# Fitting a nanobody to the helices and loops of a DUF86 protein

How can a binder cover an oily patch when polar groups run through and around it? This site, on a DUF86 domain-containing protein from a Desulfurococcaceae archaeon, mixes leucine, valine and tyrosine with serine, threonine, asparagine and aspartate. The first group invites close packing, while the second needs hydrogen-bond partners to replace the water that a binder displaces.

Target sequence: MSEVPVSCYSEALRLVKDAVDSYVKYRKDGRLSDLKHALASLLRSYVLLLEGRYLPELDLTNLASIALDKGIISRELYSDVVTANLILNGYLSSDLSFVEEVFNKLLDKLSKHDPYVSQQMYLFRY

Starting nanobody: QVQLQESGGGLVQAGGSLRLSCTTSGLTSNIYLISWFRQAPGEEREFVGAIVYVNDRTDYADSVKGRFTISRDNAKNTFYLQMNSLKTEDTAVYYCAALEYIPRTGEILYSYWGQGTQVTVSS

Residues are numbered sequentially along each chain, without an antibody numbering scheme. All structures and outcomes here were computed, with a model's assessment of the interface standing in for experiment. Each trial altered the reference, meaning the best design so far, and was compared with it. Changes were carried forward only if the variant ranked higher.

## The target's Y91–S93 loop

Trial 1 made the change Y110I in the binder's CDR3, where the tyrosine had packed against target Y91. The variant scored far below the reference. The model could no longer place it with confidence, so its contacts could not be read. A branched aliphatic side chain may lack the reach and flat face that the ring offered to Y91.

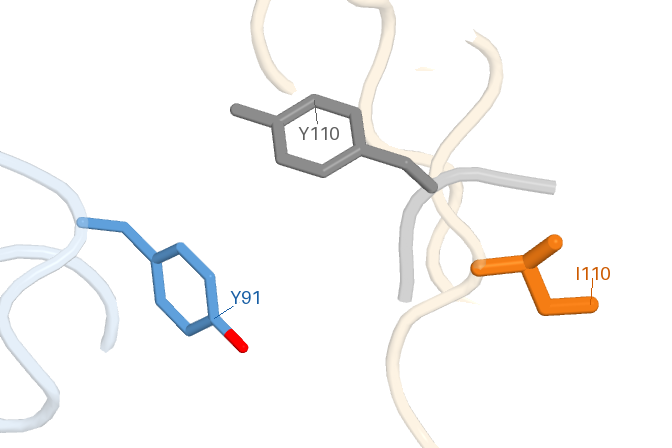
Y110I beside target Y91, with the old side chain in gray, the new one in orange and target residues in blue. In every panel, a dashed line is a polar contact in that particular model; a bond that most other predictions lack is treated as absent in the text.

Trial 2 combined D59R and I108F. Binder D59, in CDR2, had packed against target L92 and S93 and hydrogen-bonded to the serine's side chain and backbone. Binder I108 had rested on target Y91 and bonded to it through its own backbone. The pair brought a large predicted loss, with no reliable pose. A long, positive arginine seems a poor substitute for a short hydrogen-bond acceptor, though the phenylalanine could also have contributed.

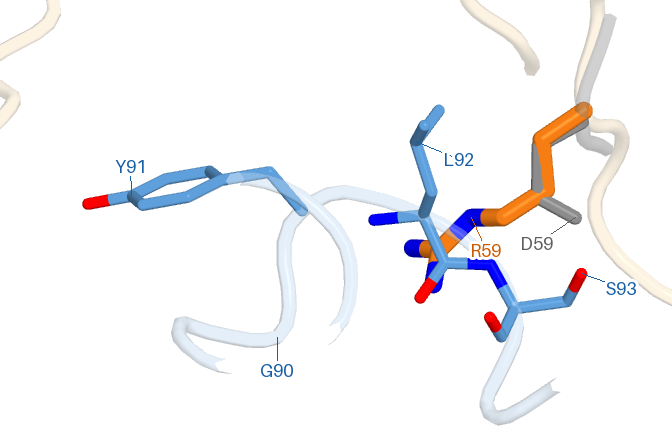
D59R near target G90, Y91, L92 and S93.

In trial 3, D59P alone replaced that aspartate and its bonds to target S93. This design ranked far lower, and its placement was uncertain. Proline's side chain cannot form hydrogen bonds and its ring constrains the backbone, so it may have both removed an anchor and distorted the binder.

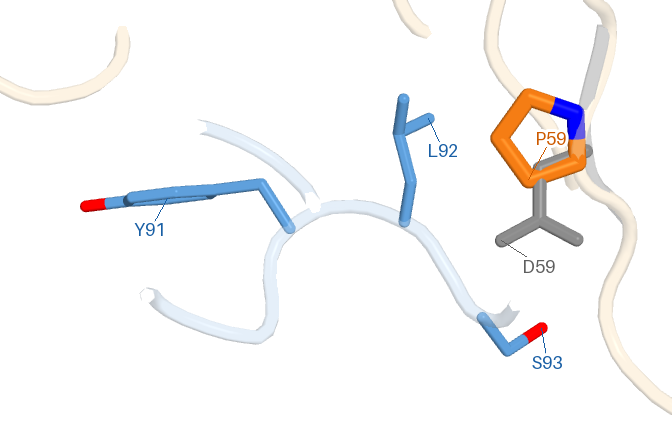
D59P, laid onto the reference pose, with target Y91, L92 and S93.

## The patch around target L86 and L92

Trial 4 paired L33T in CDR1 with V52H in CDR2. Both original residues had packed against target L86 and L92. By the model, the variant was much less likely to bind, and no dependable complex emerged. Both changes put polar groups against leucines that cannot hydrogen-bond with their side chains, a plausible cost that could not be divided between them.

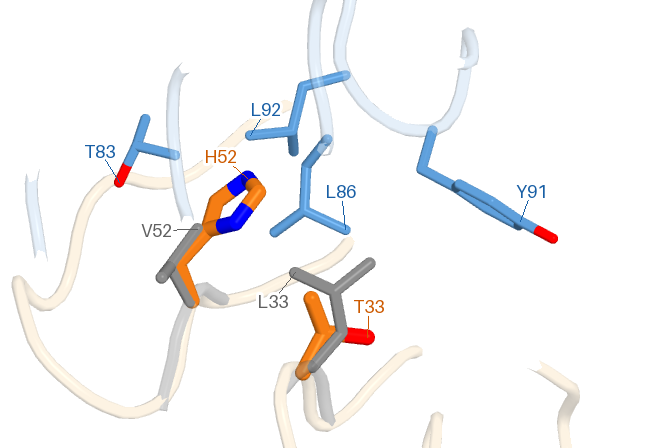
L33T and V52H, overlaid on the reference pose, near target T83, L86, Y91 and L92.

D59Y and L99E came together in trial 5, replacing the binder's partner for target S93 and a CDR3 leucine that lay against target Y91. The predicted loss was large, and the binding geometry was unresolved. Tyrosine may have been too bulky at position 59, or glutamate too costly to bury beside an aromatic ring.

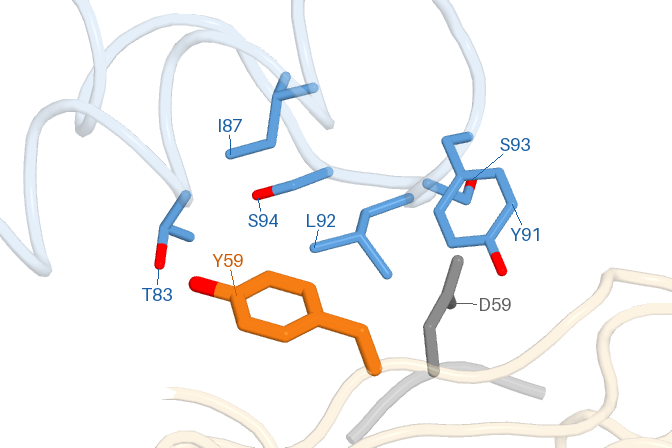
D59Y with target T83, I87, Y91, L92, S93 and S94.

Trial 6 tested L99N by itself, again at the leucine touching target Y91. It scored far below the reference and gave no trustworthy pose. Asparagine is close to leucine in size and has no charge, which suggests that nonpolar character mattered here.

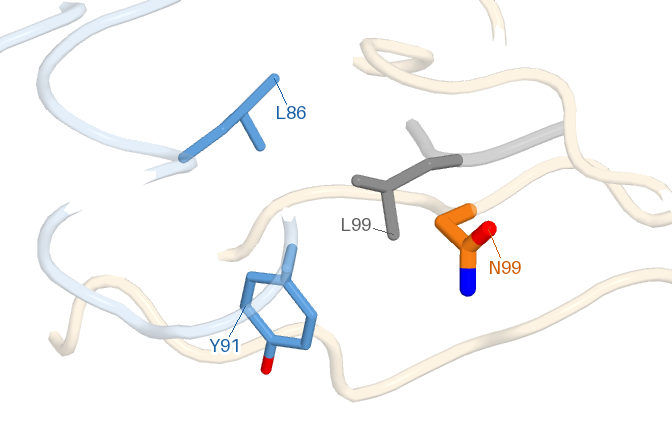
L99N beside target L86 and Y91.

Trial 7 introduced L33Y and V54T. Binder L33 had contacted target L86 and L92, while V54 had leaned on target S79. The design ranked much lower, without a convincing placement. Threonine nearly matches valine in shape, making crowding by the tyrosine the more natural suspect, but the changes were not separated.

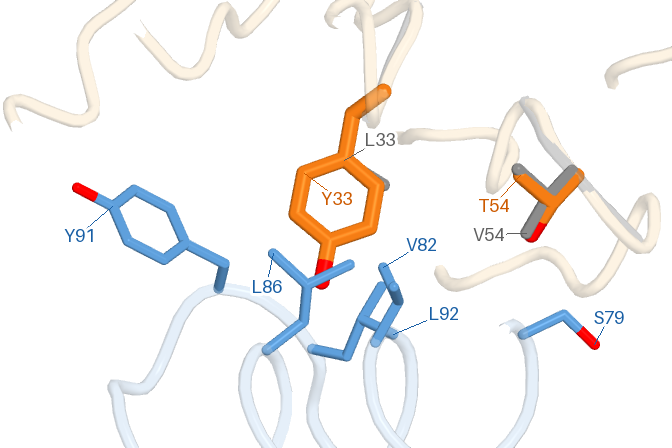
L33Y and V54T, superposed on the reference pose, with target S79, V82, L86, Y91 and L92.

Trial 8 used V52A and D59E, shortening the valine on target L86 and L92 and lengthening the aspartate bonded to target S93. A large predicted loss followed, and the model settled on no pose. Alanine could have left a cavity, while glutamate could have carried its carboxylate past the serine. Changes that look conservative can still upset a close fit.

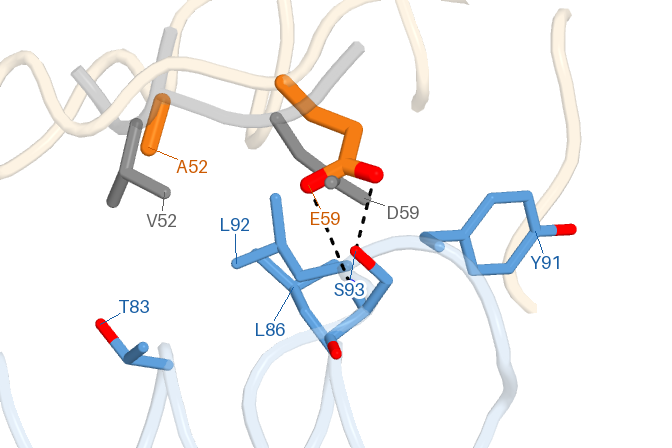
V52A and D59E near target T83, L86, Y91, L92 and S93.

In trial 9, L33E was the only change, at the leucine resting on target L86 and L92. The model judged this variant far less likely to bind and could not position it reliably. A carboxylate would give up water there without finding a compensating partner among the leucines.

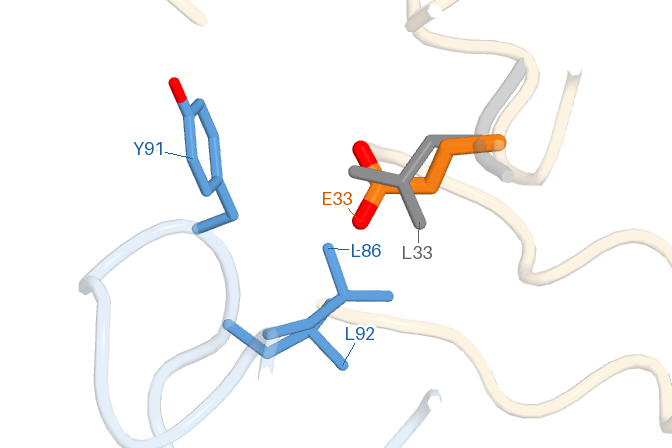
L33E, placed on the reference pose, beside target L86, Y91 and L92.

## CDR3 and the surface from target T61 to Y91

Trial 10 combined I102N and I108Y. Binder I102 had made no persistent target contact, whereas I108 had packing and a backbone hydrogen bond with target Y91. The variant scored above the reference, and both changes were carried forward.

Y108 kept the interactions with Y91, added packing on target L86 and hydrogen-bonded to target T61 and N85. Elsewhere, binder R57 left target F98 and formed a salt bridge with target D95. Tyrosine plausibly suited this boundary because its ring covered nonpolar surface while its hydroxyl reached polar groups. N102 made no steady contact either, but an indirect contribution could not be excluded.

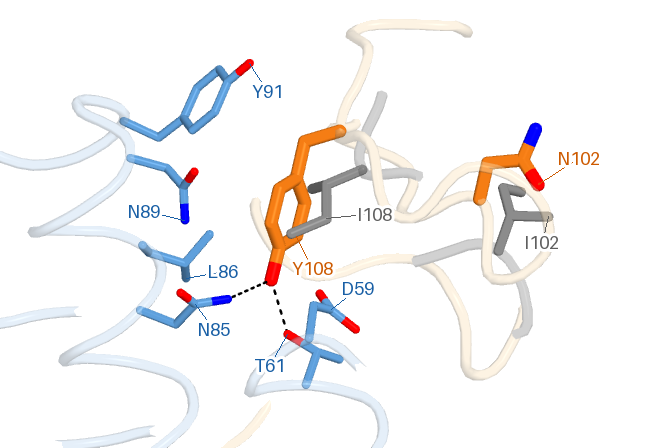
I108Y and I102N with target D59, T61, N85, L86, N89 and Y91.

Trial 11 applied D59T and Y101H to the new reference. Binder D59 had gripped target S93 and touched L92. Binder Y101 had packed on the target's own D59, T61 and N62, with a hydrogen bond to N62. The result ranked lower.

T59 preserved the hydrogen bonds to S93. H101 bonded to target D59 and still touched T61, but lost N62, while binder R57 traded its D95 salt bridge for packing on F98. Either loss might explain the decline. Threonine's retained bonds suggested that position 59 could accommodate another short polar side chain.

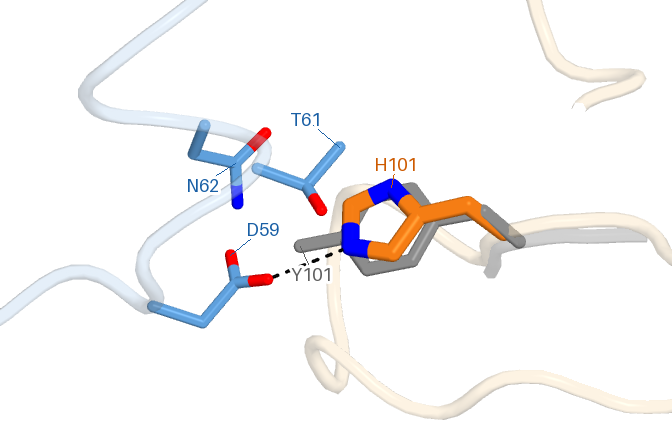
Y101H near target D59, T61 and N62.

Trial 12 made the single change Y108Q, replacing the binder tyrosine that linked target T61, N85, L86 and Y91. It produced a predicted loss. Glutamine held only the packing and backbone bond with Y91. Binder Y101 also stopped packing on target N62, and R57 regained contact with target F98. A flexible amide apparently could not reproduce the tyrosine's coverage and reach.

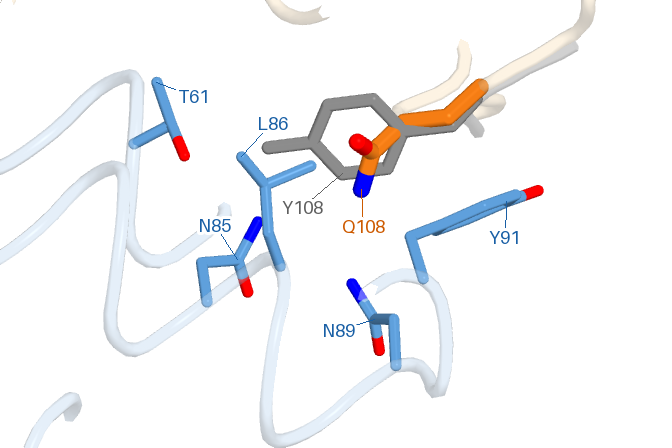
Y108Q with target T61, N85, L86, N89 and Y91.

Trial 13 joined Y32L with Y108L. Binder Y32 had packed on target T61 and V82, and Y108 had spanned T61, N85, L86 and Y91. The variant scored about level with the reference, so neither change was kept.

L32 lay against target V82 and L86, while binder L33 lost its L86 contact. L108 packed on target N89 and Y91 and retained the backbone bond, but not those to T61 and N85. New nonpolar packing may have offset the missing hydrogen bonds, although the separate effects were unknown.

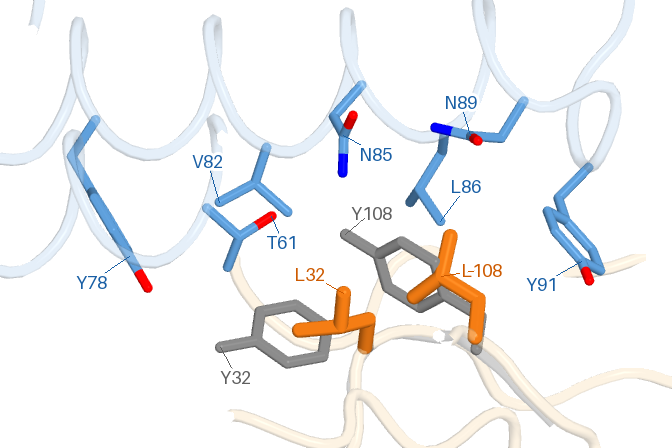
Y32L and Y108L among target T61, Y78, V82, N85, L86, N89 and Y91.

## The V82–L86 helix and its neighbors

Trial 14 tried L33F, at a binder leucine that in this reference touched target L86. It ranked far lower and yielded no credible pose. Phenylalanine is nonpolar too, so polarity could not explain every loss at position 33. Together with the threonine, tyrosine and glutamate variants, it pointed to a need for leucine's size and shape as well.

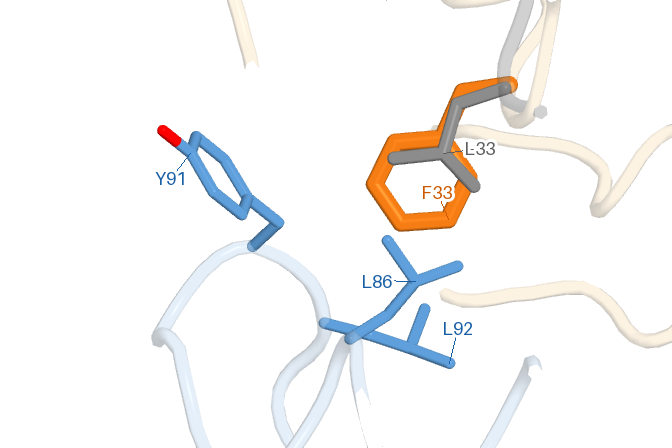
L33F beside target L86, Y91 and L92.

Trial 15 coupled R57G with the reversion Y108I. Binder R57 had packed on target T83 and paired with D95, while Y108 had contacted target T61, N85, L86 and Y91. The design was much less likely to bind, by the model, and its pose was indeterminate. Isoleucine at 108 had supported a pose in the starting design, which cast suspicion on the missing arginine without isolating it.

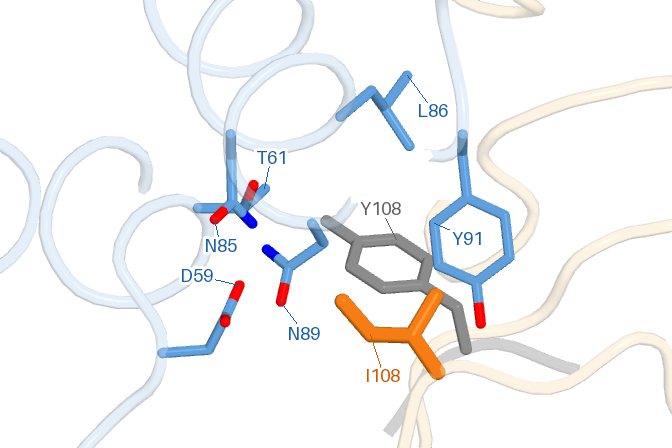
Y108I near target D59, T61, N85, L86, N89 and Y91.

In trial 16, L99Y accompanied G106D. Binder L99 had packed on target Y91, and G106 had only grazed target D59. The variant scored far below the reference, leaving no interpretable contacts. The tyrosine may have crowded Y91, or the added aspartate may have repelled the target's aspartate and restricted the CDR3 backbone.

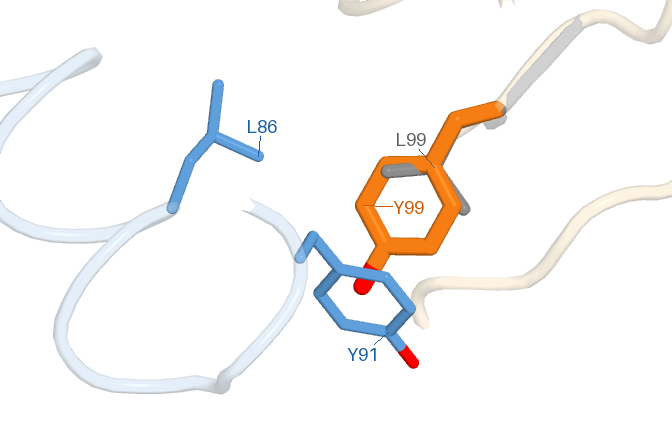
L99Y, aligned onto the reference pose, with target L86 and Y91.

Trial 17 made L99F and Y110D, altering binder residues that had both rested on target Y91. The predicted loss was large, with no secure placement. Aspartate replaced an aromatic surface with a charge, and phenylalanine added bulk where leucine had fitted. Either could have disrupted the packing around Y91.

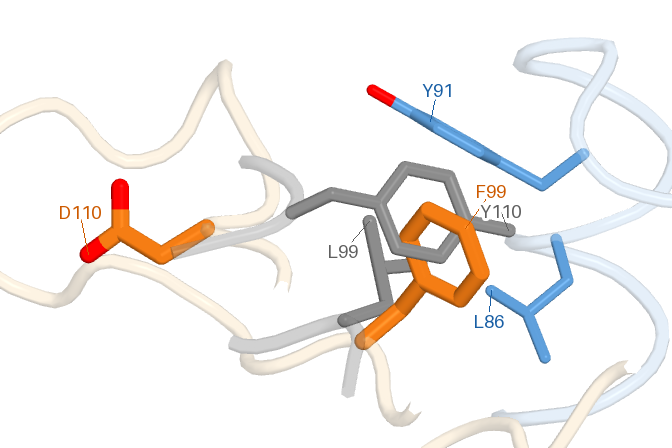
L99F and Y110D next to target L86 and Y91.

Trial 18 introduced Y32H alone, at the CDR1 tyrosine touching target T61 and V82. This brought a predicted gain, and the variant became the reference.

H32 packed on target V82 and L86, and binder V54 gained contact with V82. Meanwhile binder L33 lost L86, Y101 lost its bond to the side chain of target N62, and Y108 lost its bond to target T61. The smaller ring may have settled more comfortably against the helix, where L32 had made the same contacts. With losses alongside the gains, the contacts explained the outcome only partly.

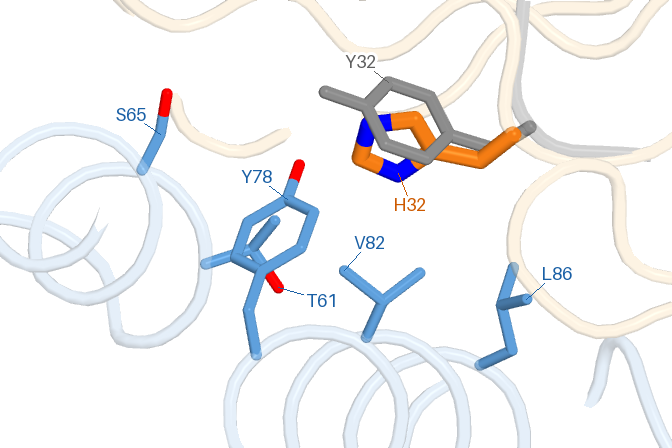
Y32H with target T61, S65, Y78, V82 and L86.

## The whole interface

The best design carried Y32H, I102N and I108Y. It ranked far higher than the start, although the model was only moderately confident in its interface.

Final nanobody: QVQLQESGGGLVQAGGSLRLSCTTSGLTSNIHLISWFRQAPGEEREFVGAIVYVNDRTDYADSVKGRFTISRDNAKNTFYLQMNSLKTEDTAVYYCAALEYNPRTGEYLYSYWGQGTQVTVSS

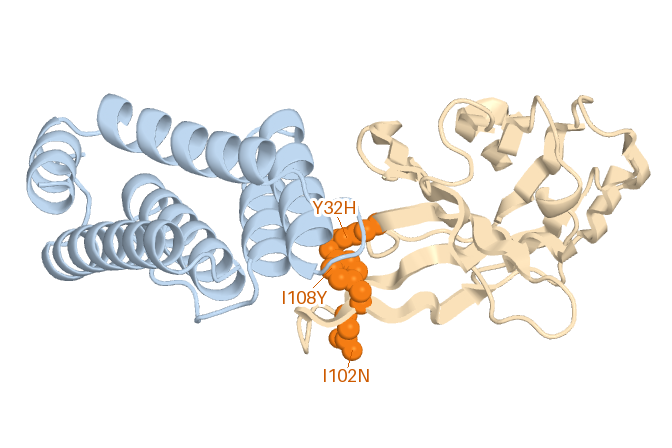
The final complex, with the target in pale blue, the binder in pale orange and side chains that differ from the start as orange spheres.

The predictions favored closely fitted nonpolar side chains over target L86, Y91 and L92. On the binder, that meant leucine at 99 and tyrosine at 110 against Y91, and valine at 52 against the leucines, though position 52 was altered only in pairs. Leucine was also preferred at 33, despite having no steady target contact in the final model, perhaps because it supported neighboring residues.

Around this center, they favored a compact histidine at binder position 32 on target V82 and L86, and a tyrosine at 108 that covered L86 and Y91 while bonding to N85. The polar anchors were binder D59 on target S93, N55 on T83, R57 on D95 and Y101 on the target's D59 and N62. Of these, position 59 had the most support, and appeared to need a short hydrogen-bonding side chain.

The predictions argued against polar, charged or aromatic replacements for the binder's leucines at 33 and 99, against proline or long side chains at 59, and against giving up the ring at 110. In the model, this target favored a snug aliphatic center, with rings and well-placed polar groups around its edge.